Biochemist: How does an antibody Fv hold a site that combines an acidic loop, nonpolar helix surface and exposed backbone? The target is a metallopeptidase family protein from Actinomycetes, possibly a single domain of it.

Target: MVEMSRDRFEELVSEALDLVPPELATAMQNVVVLVEDRHESDPDLLGLYEGIALTERGTYYAGVLPDRIFIFREPILAICGDEDEVVDEVVTTVVQLVPSYTTLADVA

Starting Fv: VH: EVKLVESGGGLVQPGGSLSLSCAASGFTFSDNSMTWVRQPPGKALEWLALIRNIHFDETTEYSASVKGRFTISRDNSQSILYLQMNALRAEDSATYYCTRRDSVRSVLDYWGQGTTLTVSS VL: DIQMTQSPASLSVSVGETVTITCRATKNVSLSLAWYQQKQGRSPQLLVYAASNLEDGVPSRFSGSGSGTQFSLRINSLQSEDFGNYYCQHTKQLPWTFGGGTKLEIK

Predicted complex (target, then binder):
Amino acid sequence: MVEMSRDRFEELVSEALDLVPPELATAMQNVVVLVEDRHESDPDLLGLYEGIALTERGTYYAGVLPDRIFIFREPILAICGDEDEVVDEVVTTVVQLVPSYTTLADVA
Amino acid sequence: EVKLVESGGGLVQPGGSLSLSCAASGFTFSDNSMTWVRQPPGKALEWLALIRNIHFDETTEYSASVKGRFTISRDNSQSILYLQMNALRAEDSATYYCTRRDSVRSVLDYWGQGTTLTVSS
Amino acid sequence: DIQMTQSPASLSVSVGETVTITCRATKNVSLSLAWYQQKQGRSPQLLVYAASNLEDGVPSRFSGSGSGTQFSLRINSLQSEDFGNYYCQHTKQLPWTFGGGTKLEIK
């Protein structure tokens, strides 16, 4: 377990986002990363991807609103021993949550 | 590498009790939430119970179908997951699977081979 | 609780065909949906997570799509090793519920 302020955690999240592989960074250009303390009903969940199917949005949605990735601070800090591990864990979490490039291209 | 092996299944009379165990290896057991899922013969999968990892005080959750009758527990020093089953009924007859929950993807990423419980008179 | 309705319940197809299995949730689960394959006599194995992401080692002929309340698993160019049962599962909130399954039989 490592302890840090929310501001410091958000700095590490920003650092981790710079380390995301270029292919995924491109797929994330319409994705917003948000930090929350914990998920409402599942306190050990490290992250969550939220998006809306294009078929449910019609032309009104048409790529205007970004999808969201939530990064949960408390469970990540609980399983990490230092700041380097926090960065690595955030990178892993983001990489695993982003929908595959091929599938996104098929939908878009 | 990751391996889950269930044991303890068998034949039990209605109203009886049985304890299942699951030996885990190839990962840091204490850092992972674990679950039990069952499958009656020829039927769909049903999640039964969750026990959280050490960082969340090993808190437990149960499906309505088993709450009050089944108890999930873990021995982190031996890397063993348990399911104590009491007041067994015919509808509890199933193959029981030990599973690991992935805290990022929210999926059951590793499953054991299963152990079979039969409840009959 | 969120319920999952899976269709068809069974499907008989020939090798080389393309099949689609669908799954509907009673409430919005966003992208929190997984697909599992269970071959006869075996335990389930993860195929797809987050609606569309393939698990490592899963052939590219499998693809998942959908979000919210409607999801599909597509198998292009079906192979003989693909027969068995397929289950969707939401992971939005407890209880995590599975669809009733789809039995895929090779004609």
């Amino acid at each position: 377990m490592v302890e840090m302020s929310r501001d410091r955690f958000e700095e590490l999240v920003s650092e981790a986002l710079d380390l995301v592989p270029p292919e995924l960074a491109t797929a994330m250009q319409n994705v917003v990363v948000l930090v929350e303390d914990r998920h409402e009903s599942d306190p050990d969940l490290l992250g969550l991807y939220e998006g809306i199917a294009l078929t449910e949005r019609g032309t009104y949605y048409a790529g205007v609103l970004p999808d969201r990735i939530f990064i949960f601070r408390e469970p990540i800090l609980a399983i990490c021993g230092d700041e380097d591990e926090v960065v690595d864990e955030v990178v892993t979490t983001v990489v695993q949550l982003v929908p595959s490039y091929t599938t996104l291209a098929d939908v878009a | 590498e990751v391996k889950l092996v269930e044991s303890g299944g068998g034949l039990v009379q209605p109203g009886g009790s049985l304890s299942l165990s699951c030996a885990a290896s190839g990962f840091t057991f204490s850092d992972n939430s674990m679950t039990w899922v069952r499958q009656p013969p020829g039927k769909a999968l049903e999640w039964l119970a969750l026990i959280r990892n050490i960082h969340f005080d090993e808190t437990t959750e149960y499906s309505a179908s088993v709450k009050g009758r089944f108890t999930i527990s873990r021995d982190n020093s031996q890397s063993i997951l348990y399911l104590q089953m009491n007041a067994l009924r015919a509808e509890d007859s199933a193959t029981y699977y030990c599973t690991r929950r992935d805290s990022v993807r929210s999926v059951l990423d590793y499953w054991g081979q299963g152990t079979t419980l039969t409840v009959s008179s | 609780d969120i319920q999952m309705t899976q269709s068809p319940a069974s499907l008989s197809v020939s090798v080389g065909e393309t099949v689609t299995i669908t799954c509907r949730a009673t409430k919005n689960v966003s992208l929190s949906l997984a697909w599992y394959q269970q071959k006869q006599g075996r335990s389930p194995q993860l195929l797809v997570y987050a609606a569309s992401n393939l698990e490592d080692g899963v052939p590219s002929r499998f693809s998942g799509s959908g979000s919210g309340t409607q999801f599909s698993l597509r198998i292009n160019s079906l192979q003989s090793e693909d027969f068995g049962n397929y289950y969707c599962q939401h992971t939005k909130q407890l209880p995590w519920t599975f669809g009733g399954g789809t039995k895929l039989e090779i004609k």

Structural biologist: It has to accommodate charge, shape and hydrogen bonding together. All structures and binding changes here come from a prediction model, not from measurement. Numbering is sequential along each chain, and binder residues carry VH or VL.

Biochemist: Would VH V104->Y with VL N53->W hurt the grip on the target?

Structural biologist: Yes, predicted binding weakens sharply, with no reliable placement for the Fv. VH V104, in CDR-H3, nestles against target L46, T93, Q96 and L97. VL N53, in CDR-L2, hydrogen-bonds to the backbone of target V98 and S100 and rests on P99. Either ring might crowd its site. The start remains the baseline.

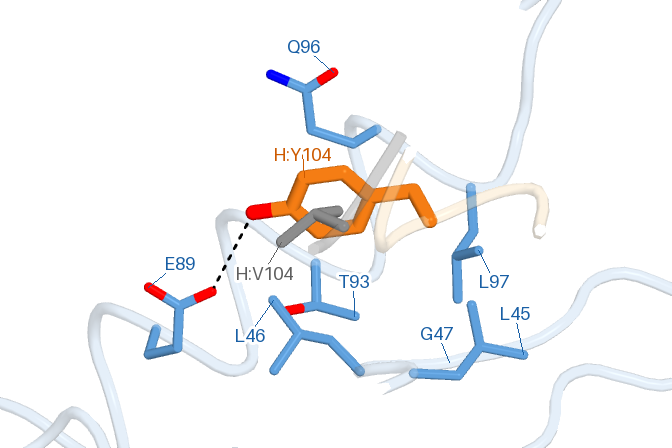
VH V104->Y near target L46, T93, Q96 and L97, with the old side chain gray, the new one orange and target residues blue. In every panel, a dashed line is a polar contact in that particular model; the text follows the consensus of the predictions, so the two can differ.

Biochemist: Evaluate VH S103->E with VL S30->Y: better binder, worse or equivalent?

Structural biologist: Much worse, the model predicts, and the pose is uncertain. VH S103 makes a backbone-to-backbone hydrogen bond with target L46, while VL S30, in CDR-L1, bonds to the backbone of target G51. Glutamate near target D44 could be repelled, though the tyrosine may share the blame.

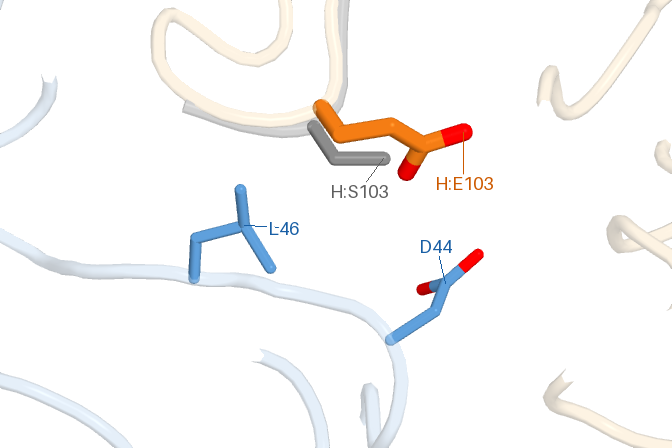
VH S103->E beside target D44 and L46.

Biochemist: How do VH R101->Y, VL S52->N and VL N53->Y look together?

Structural biologist: Very poor; predicted binding collapses, leaving no trustworthy pose. VH R101 forms salt bridges with target D42 and D44, which tyrosine cannot replace. VL S52 only grazes target P99 and S100, but the backbone-binding VL N53 goes too, so the cause is ambiguous.

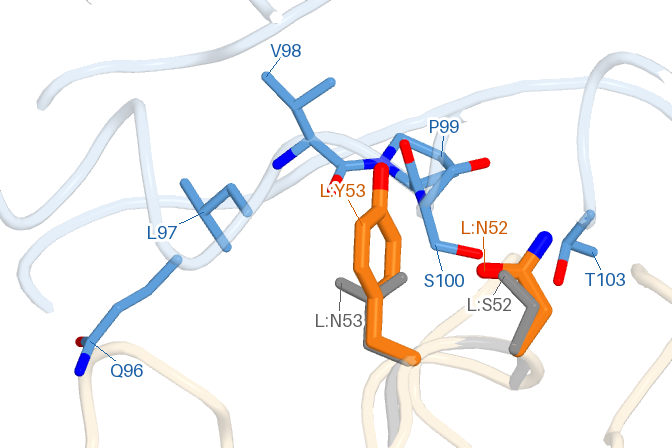
VL N53->Y and VL S52->N near target V98, P99 and S100, laid onto the baseline pose.

Biochemist: Would VH V104->P alone weaken the hold?

Structural biologist: Yes, drastically in the prediction, and the Fv finds no convincing position. Proline lacks a backbone NH and restricts the loop, so it may disturb both valine's nonpolar fit and the neighbouring bond to target L46.

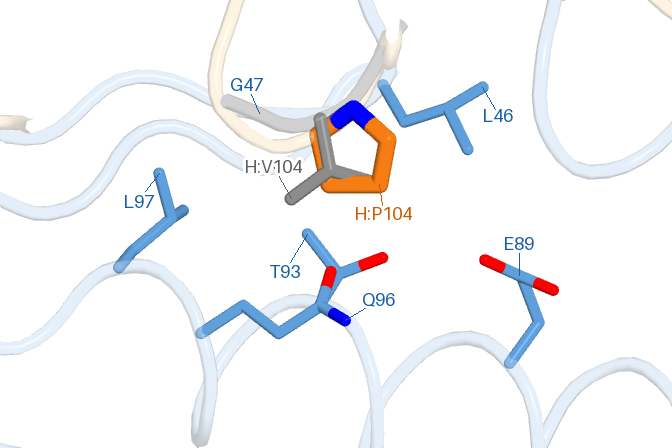
VH V104->P among target L46, T93, Q96 and L97.

Biochemist: Is VH S103->Y better, worse or equivalent?

Structural biologist: A worse binder, as modelled. The backbone bond to target L46 survives, and the ring adds contact with L46 and I79. Those gains don't explain the decline; perhaps the bulk strains the loop.

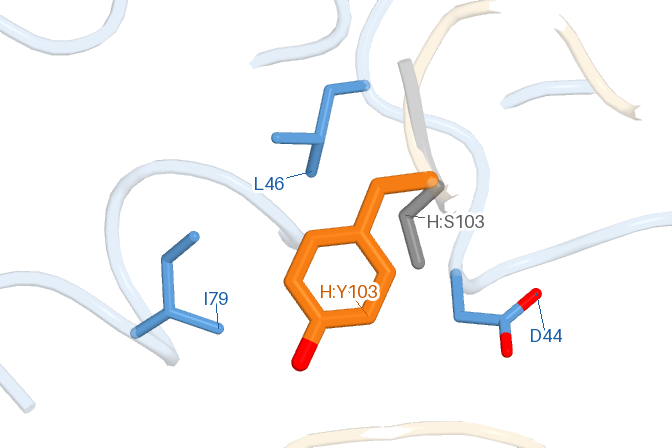
VH S103->Y with target D44, L46 and I79.

Biochemist: What is the outlook for VH V104->F with VL N53->Y?

Structural biologist: Bleak: predicted binding falls steeply, without a dependable pose. Phenylalanine keeps the nonpolar character that suits target L46 and L97, but may be too large. With VL N53 also replaced, that remains a guess.

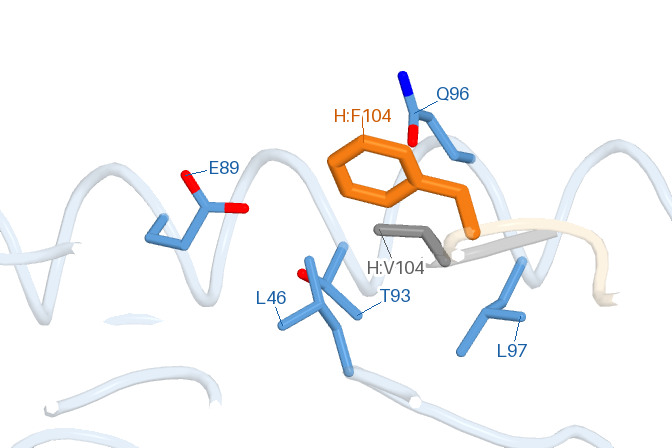
VH V104->F near target L46, T93, Q96 and L97.

Biochemist: Would VH R105->Y, VH S106->T and VL Y49->A loosen the grip?

Structural biologist: Yes, the computed loss is large and the docking unresolved. VH R105 lies against target Q96, VH S106 brushes target L45, and framework residue VL Y49 brushes target Q96. Removing that ring might undermine support for CDR-H3, but the three effects are inseparable.

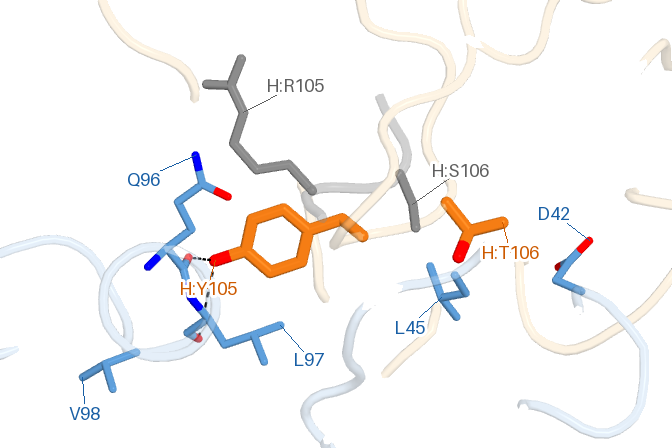
VH R105->Y and VH S106->T near target L45, Q96 and L97.

Biochemist: Evaluate VH R101->S with VL S52->G.

Structural biologist: A far worse binder by prediction, with no credible pose. Serine cannot supply arginine's charge to target D42 and D44. Since VL S52 makes so little contact, I suspect the lost salt bridges, although glycine could also loosen CDR-L2.

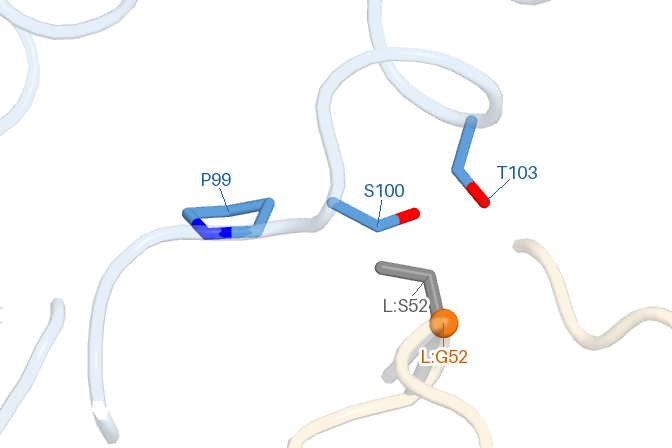
VL S52->G near target P99 and S100, laid onto the baseline pose.

Biochemist: How does VL N53->Y look by itself?

Structural biologist: Very poor; this mutation alone wrecks predicted binding and leaves the pose undetermined. A compact amide seems to suit the backbone around target P99 far better than a ring. That could account for the earlier steps containing this mutation, so they say little about its partners.

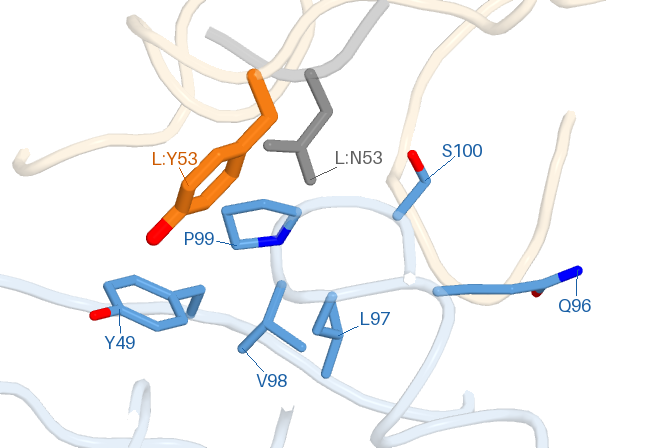
VL N53->Y beside target V98, P99 and S100.

Biochemist: Would VH S103->V with VL S52->T hurt binding?

Structural biologist: No, it is predicted to improve, and this becomes the baseline. VH V103 keeps the backbone bond and adds side-chain contact with target D44 and L46. VL T52 skims target P99 and S100 as serine does. A small branched residue may fill space at VH 103 without tyrosine's bulk, though neither mutation is isolated.

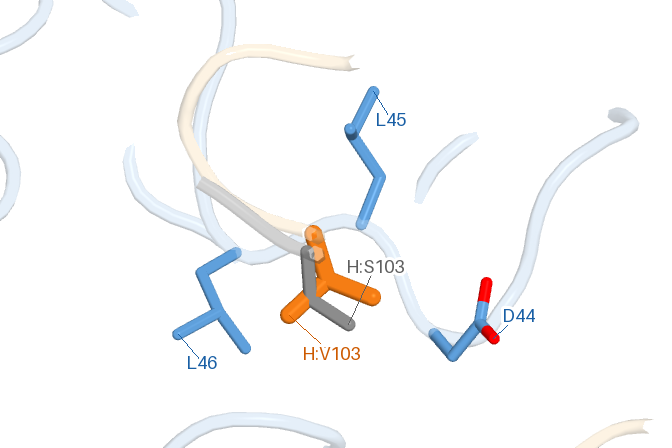
VH S103->V against target D44, L45 and L46.

Biochemist: On that baseline, how would you rate VH F56->Y, VH S106->L and VL N53->Y?

Structural biologist: Much worse in the model, with no settled pose. VH F56, in CDR-H2, normally leans on target P43, D44 and P75, and VH S106 lies near target L45. VL N53->Y may well suffice for the loss, so the other two cannot be judged.

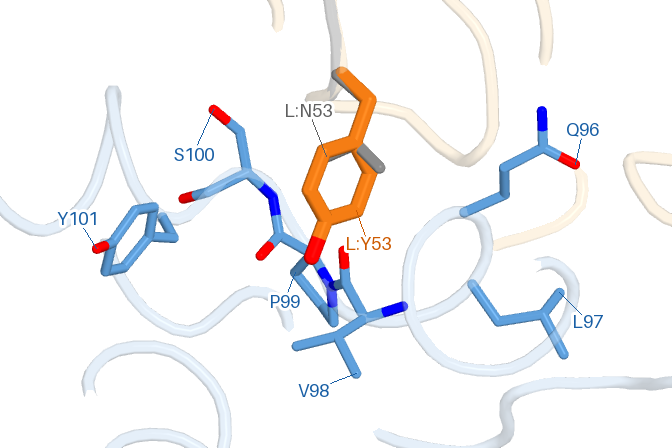
VL N53->Y near target V98, P99 and S100, laid onto the baseline pose.

Biochemist: How does VH V104->I look?

Structural biologist: Promising: predicted binding improves, and it joins the baseline. Isoleucine meets the same target residues, L46, T93, Q96 and L97. Its extra carbon probably fills that patch more snugly while preserving valine's branched shape.

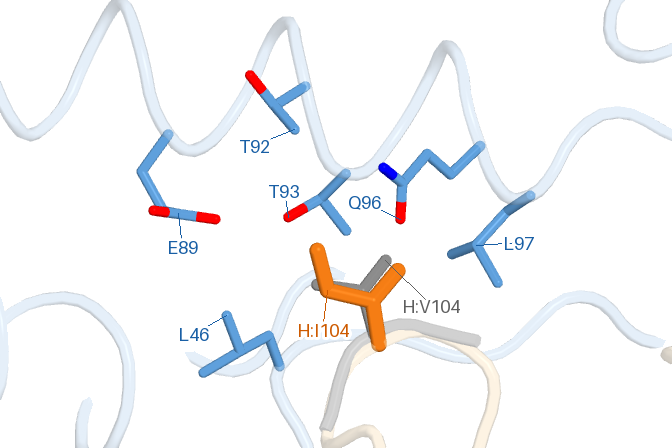
VH V104->I among target L46, T93, Q96 and L97.

Biochemist: Would VH R105->L, VL Y49->L and VL N53->P cost any grip?

Structural biologist: Yes, modelled binding weakens, so the baseline stands. VH L105 only skims target Q96 and L97, and VL L49 loses tyrosine's faint contact with target Q96. VL P53 trades asparagine's firm contact with target P99 for glancing ones with P99 and T102. Elsewhere, VH S33 loses its hydrogen bond to target D44, suggesting the disturbance spreads.

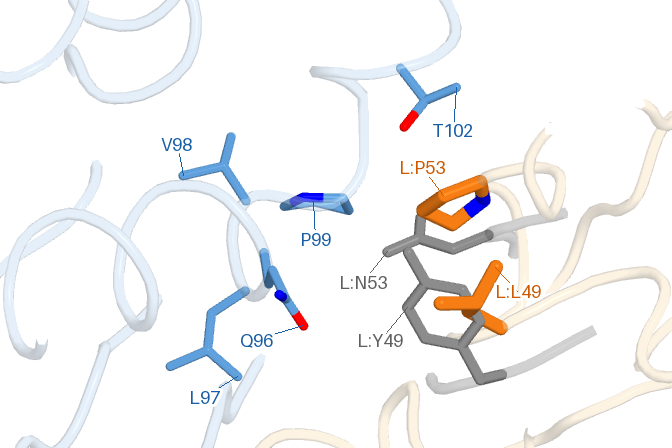
VL N53->P and VL Y49->L near target Q96, P99 and T102.

Biochemist: Evaluate VL L94->I.

Structural biologist: Equivalent, by prediction, and it isn't kept. This CDR-L3 leucine just reaches target D42, and isoleucine makes no consistent contact. A nonpolar touch on a carboxylate presumably contributes little.

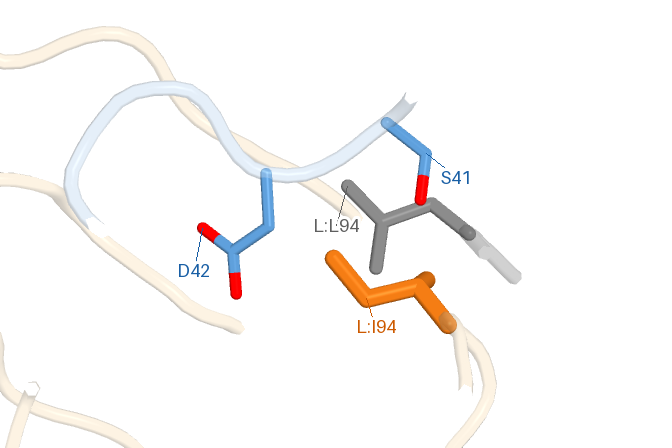
VL L94->I near target S41 and D42.

Biochemist: How do VH H55->Y, VH V103->T and VL L31->S look?

Structural biologist: Promising: computed binding improves, and all three enter the baseline. VH Y55 gives up histidine's contact and backbone bond with target A78 but stays against I79, while VH F56 gains both residues. VH T103 retains the backbone bond to target L46 and contact with D44, where a hydroxyl may suit, but packs less with L46. VL S31 still touches target Y49 and takes over the bond to target G51 from VL S30.

Framework VL Y49 also gains a bond to the backbone of target Q96. Two salt bridges disappear, VH R52 to target D42 and VL K92 to target E50. The overall fit seems to matter, and no single mutation earns the credit.

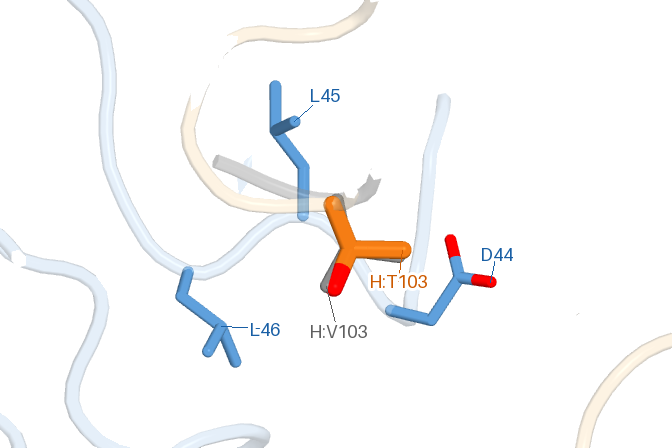
VH V103->T beside target D44, L45 and L46.

Biochemist: Would VL Q93->E weaken the hold?

Structural biologist: No, predicted binding holds steady, and the baseline is unchanged. Both side chains merely graze target S41, so the added charge is probably too peripheral to matter.

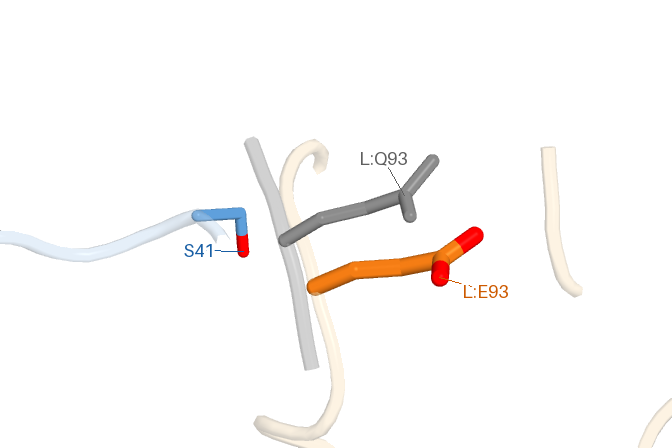
VL Q93->E near target S41.

Biochemist: Is VL L54->V better, worse or equivalent?

Structural biologist: About equivalent in the model, so leucine stays. Its backbone hydrogen-bonds to target S100, whereas valine has no lasting contact. That bond at the edge appears dispensable.

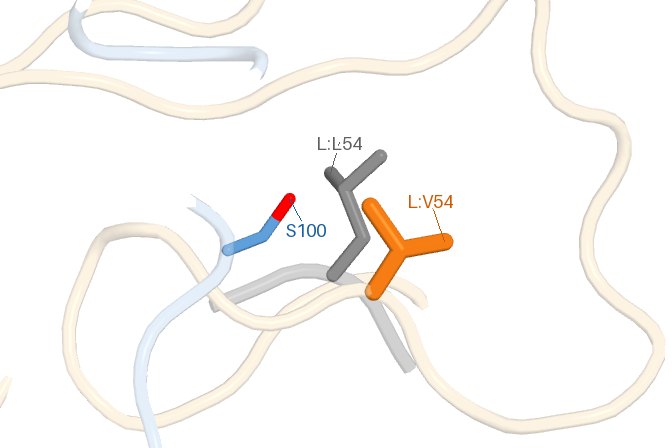
VL L54->V near target S100.

Biochemist: How does binding look with VH R52->N, VL N53->V and VL L54->N?

Structural biologist: Very poor; it is predicted to deteriorate greatly. VH N52 hydrogen-bonds to target D44 but loses arginine's salt bridge there and its contact with P43. VL V53 still rests on target P99 without bonding to V98, and VL N54 swaps the target S100 bond for a brush with T102. VH F56 leaves target A78 and I79. A new bond from VL S30 to target E50 apparently cannot offset losses on both chains, and the variant is dropped.

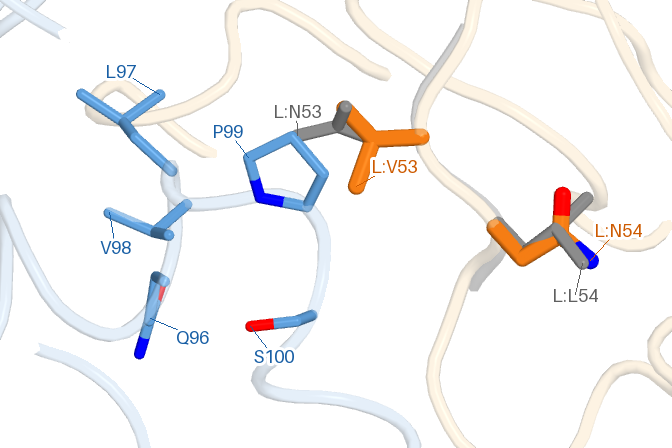
VL N53->V and VL L54->N near target V98, P99 and S100.

Biochemist: Which design comes out best?

Structural biologist: The one carrying VH H55->Y, VH S103->T, VH V104->I, VL L31->S and VL S52->T. Its predicted binding far exceeds the start's, and the modelled interface is confident.

Final Fv: VH: EVKLVESGGGLVQPGGSLSLSCAASGFTFSDNSMTWVRQPPGKALEWLALIRNIYFDETTEYSASVKGRFTISRDNSQSILYLQMNALRAEDSATYYCTRRDTIRSVLDYWGQGTTLTVSS VL: DIQMTQSPASLSVSVGETVTITCRATKNVSSSLAWYQQKQGRSPQLLVYAATNLEDGVPSRFSGSGSGTQFSLRINSLQSEDFGNYYCQHTKQLPWTFGGGTKLEIK

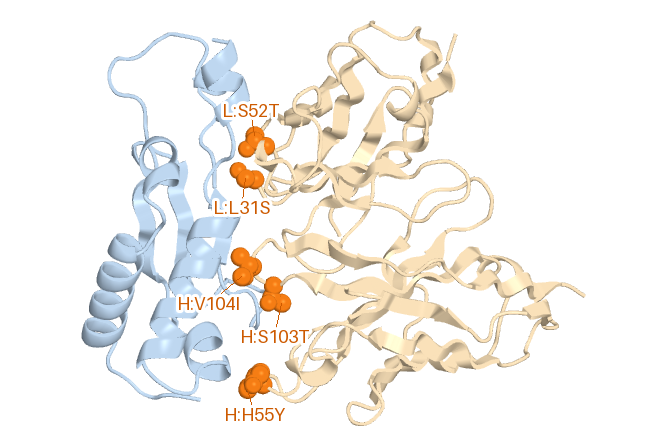
The final complex, with the target pale blue, the binder pale orange and side chains that differ from the start as orange spheres.

Biochemist: So what does this target want?

Structural biologist: The predictions favor arginines at VH 52 and VH 101 facing the acidic loop at target D42 and D44, though neither is varied alone. They favor a small branched residue at VH 103, with its backbone bonded to target L46, and isoleucine at VH 104 against target L46 and L97. Aromatics at VH 55 and VH 56 cover the helix around target I79. On VL, the favored design bonds S31 to the backbone of target G51 and N53 to that of V98.

They argue against tyrosine at VH 103 or VL 53 and proline at VH 104, and less firmly against rings at VH 104 or acid at VH 103. Conservative changes at VL 54, VL 93 and VL 94 make little predicted difference.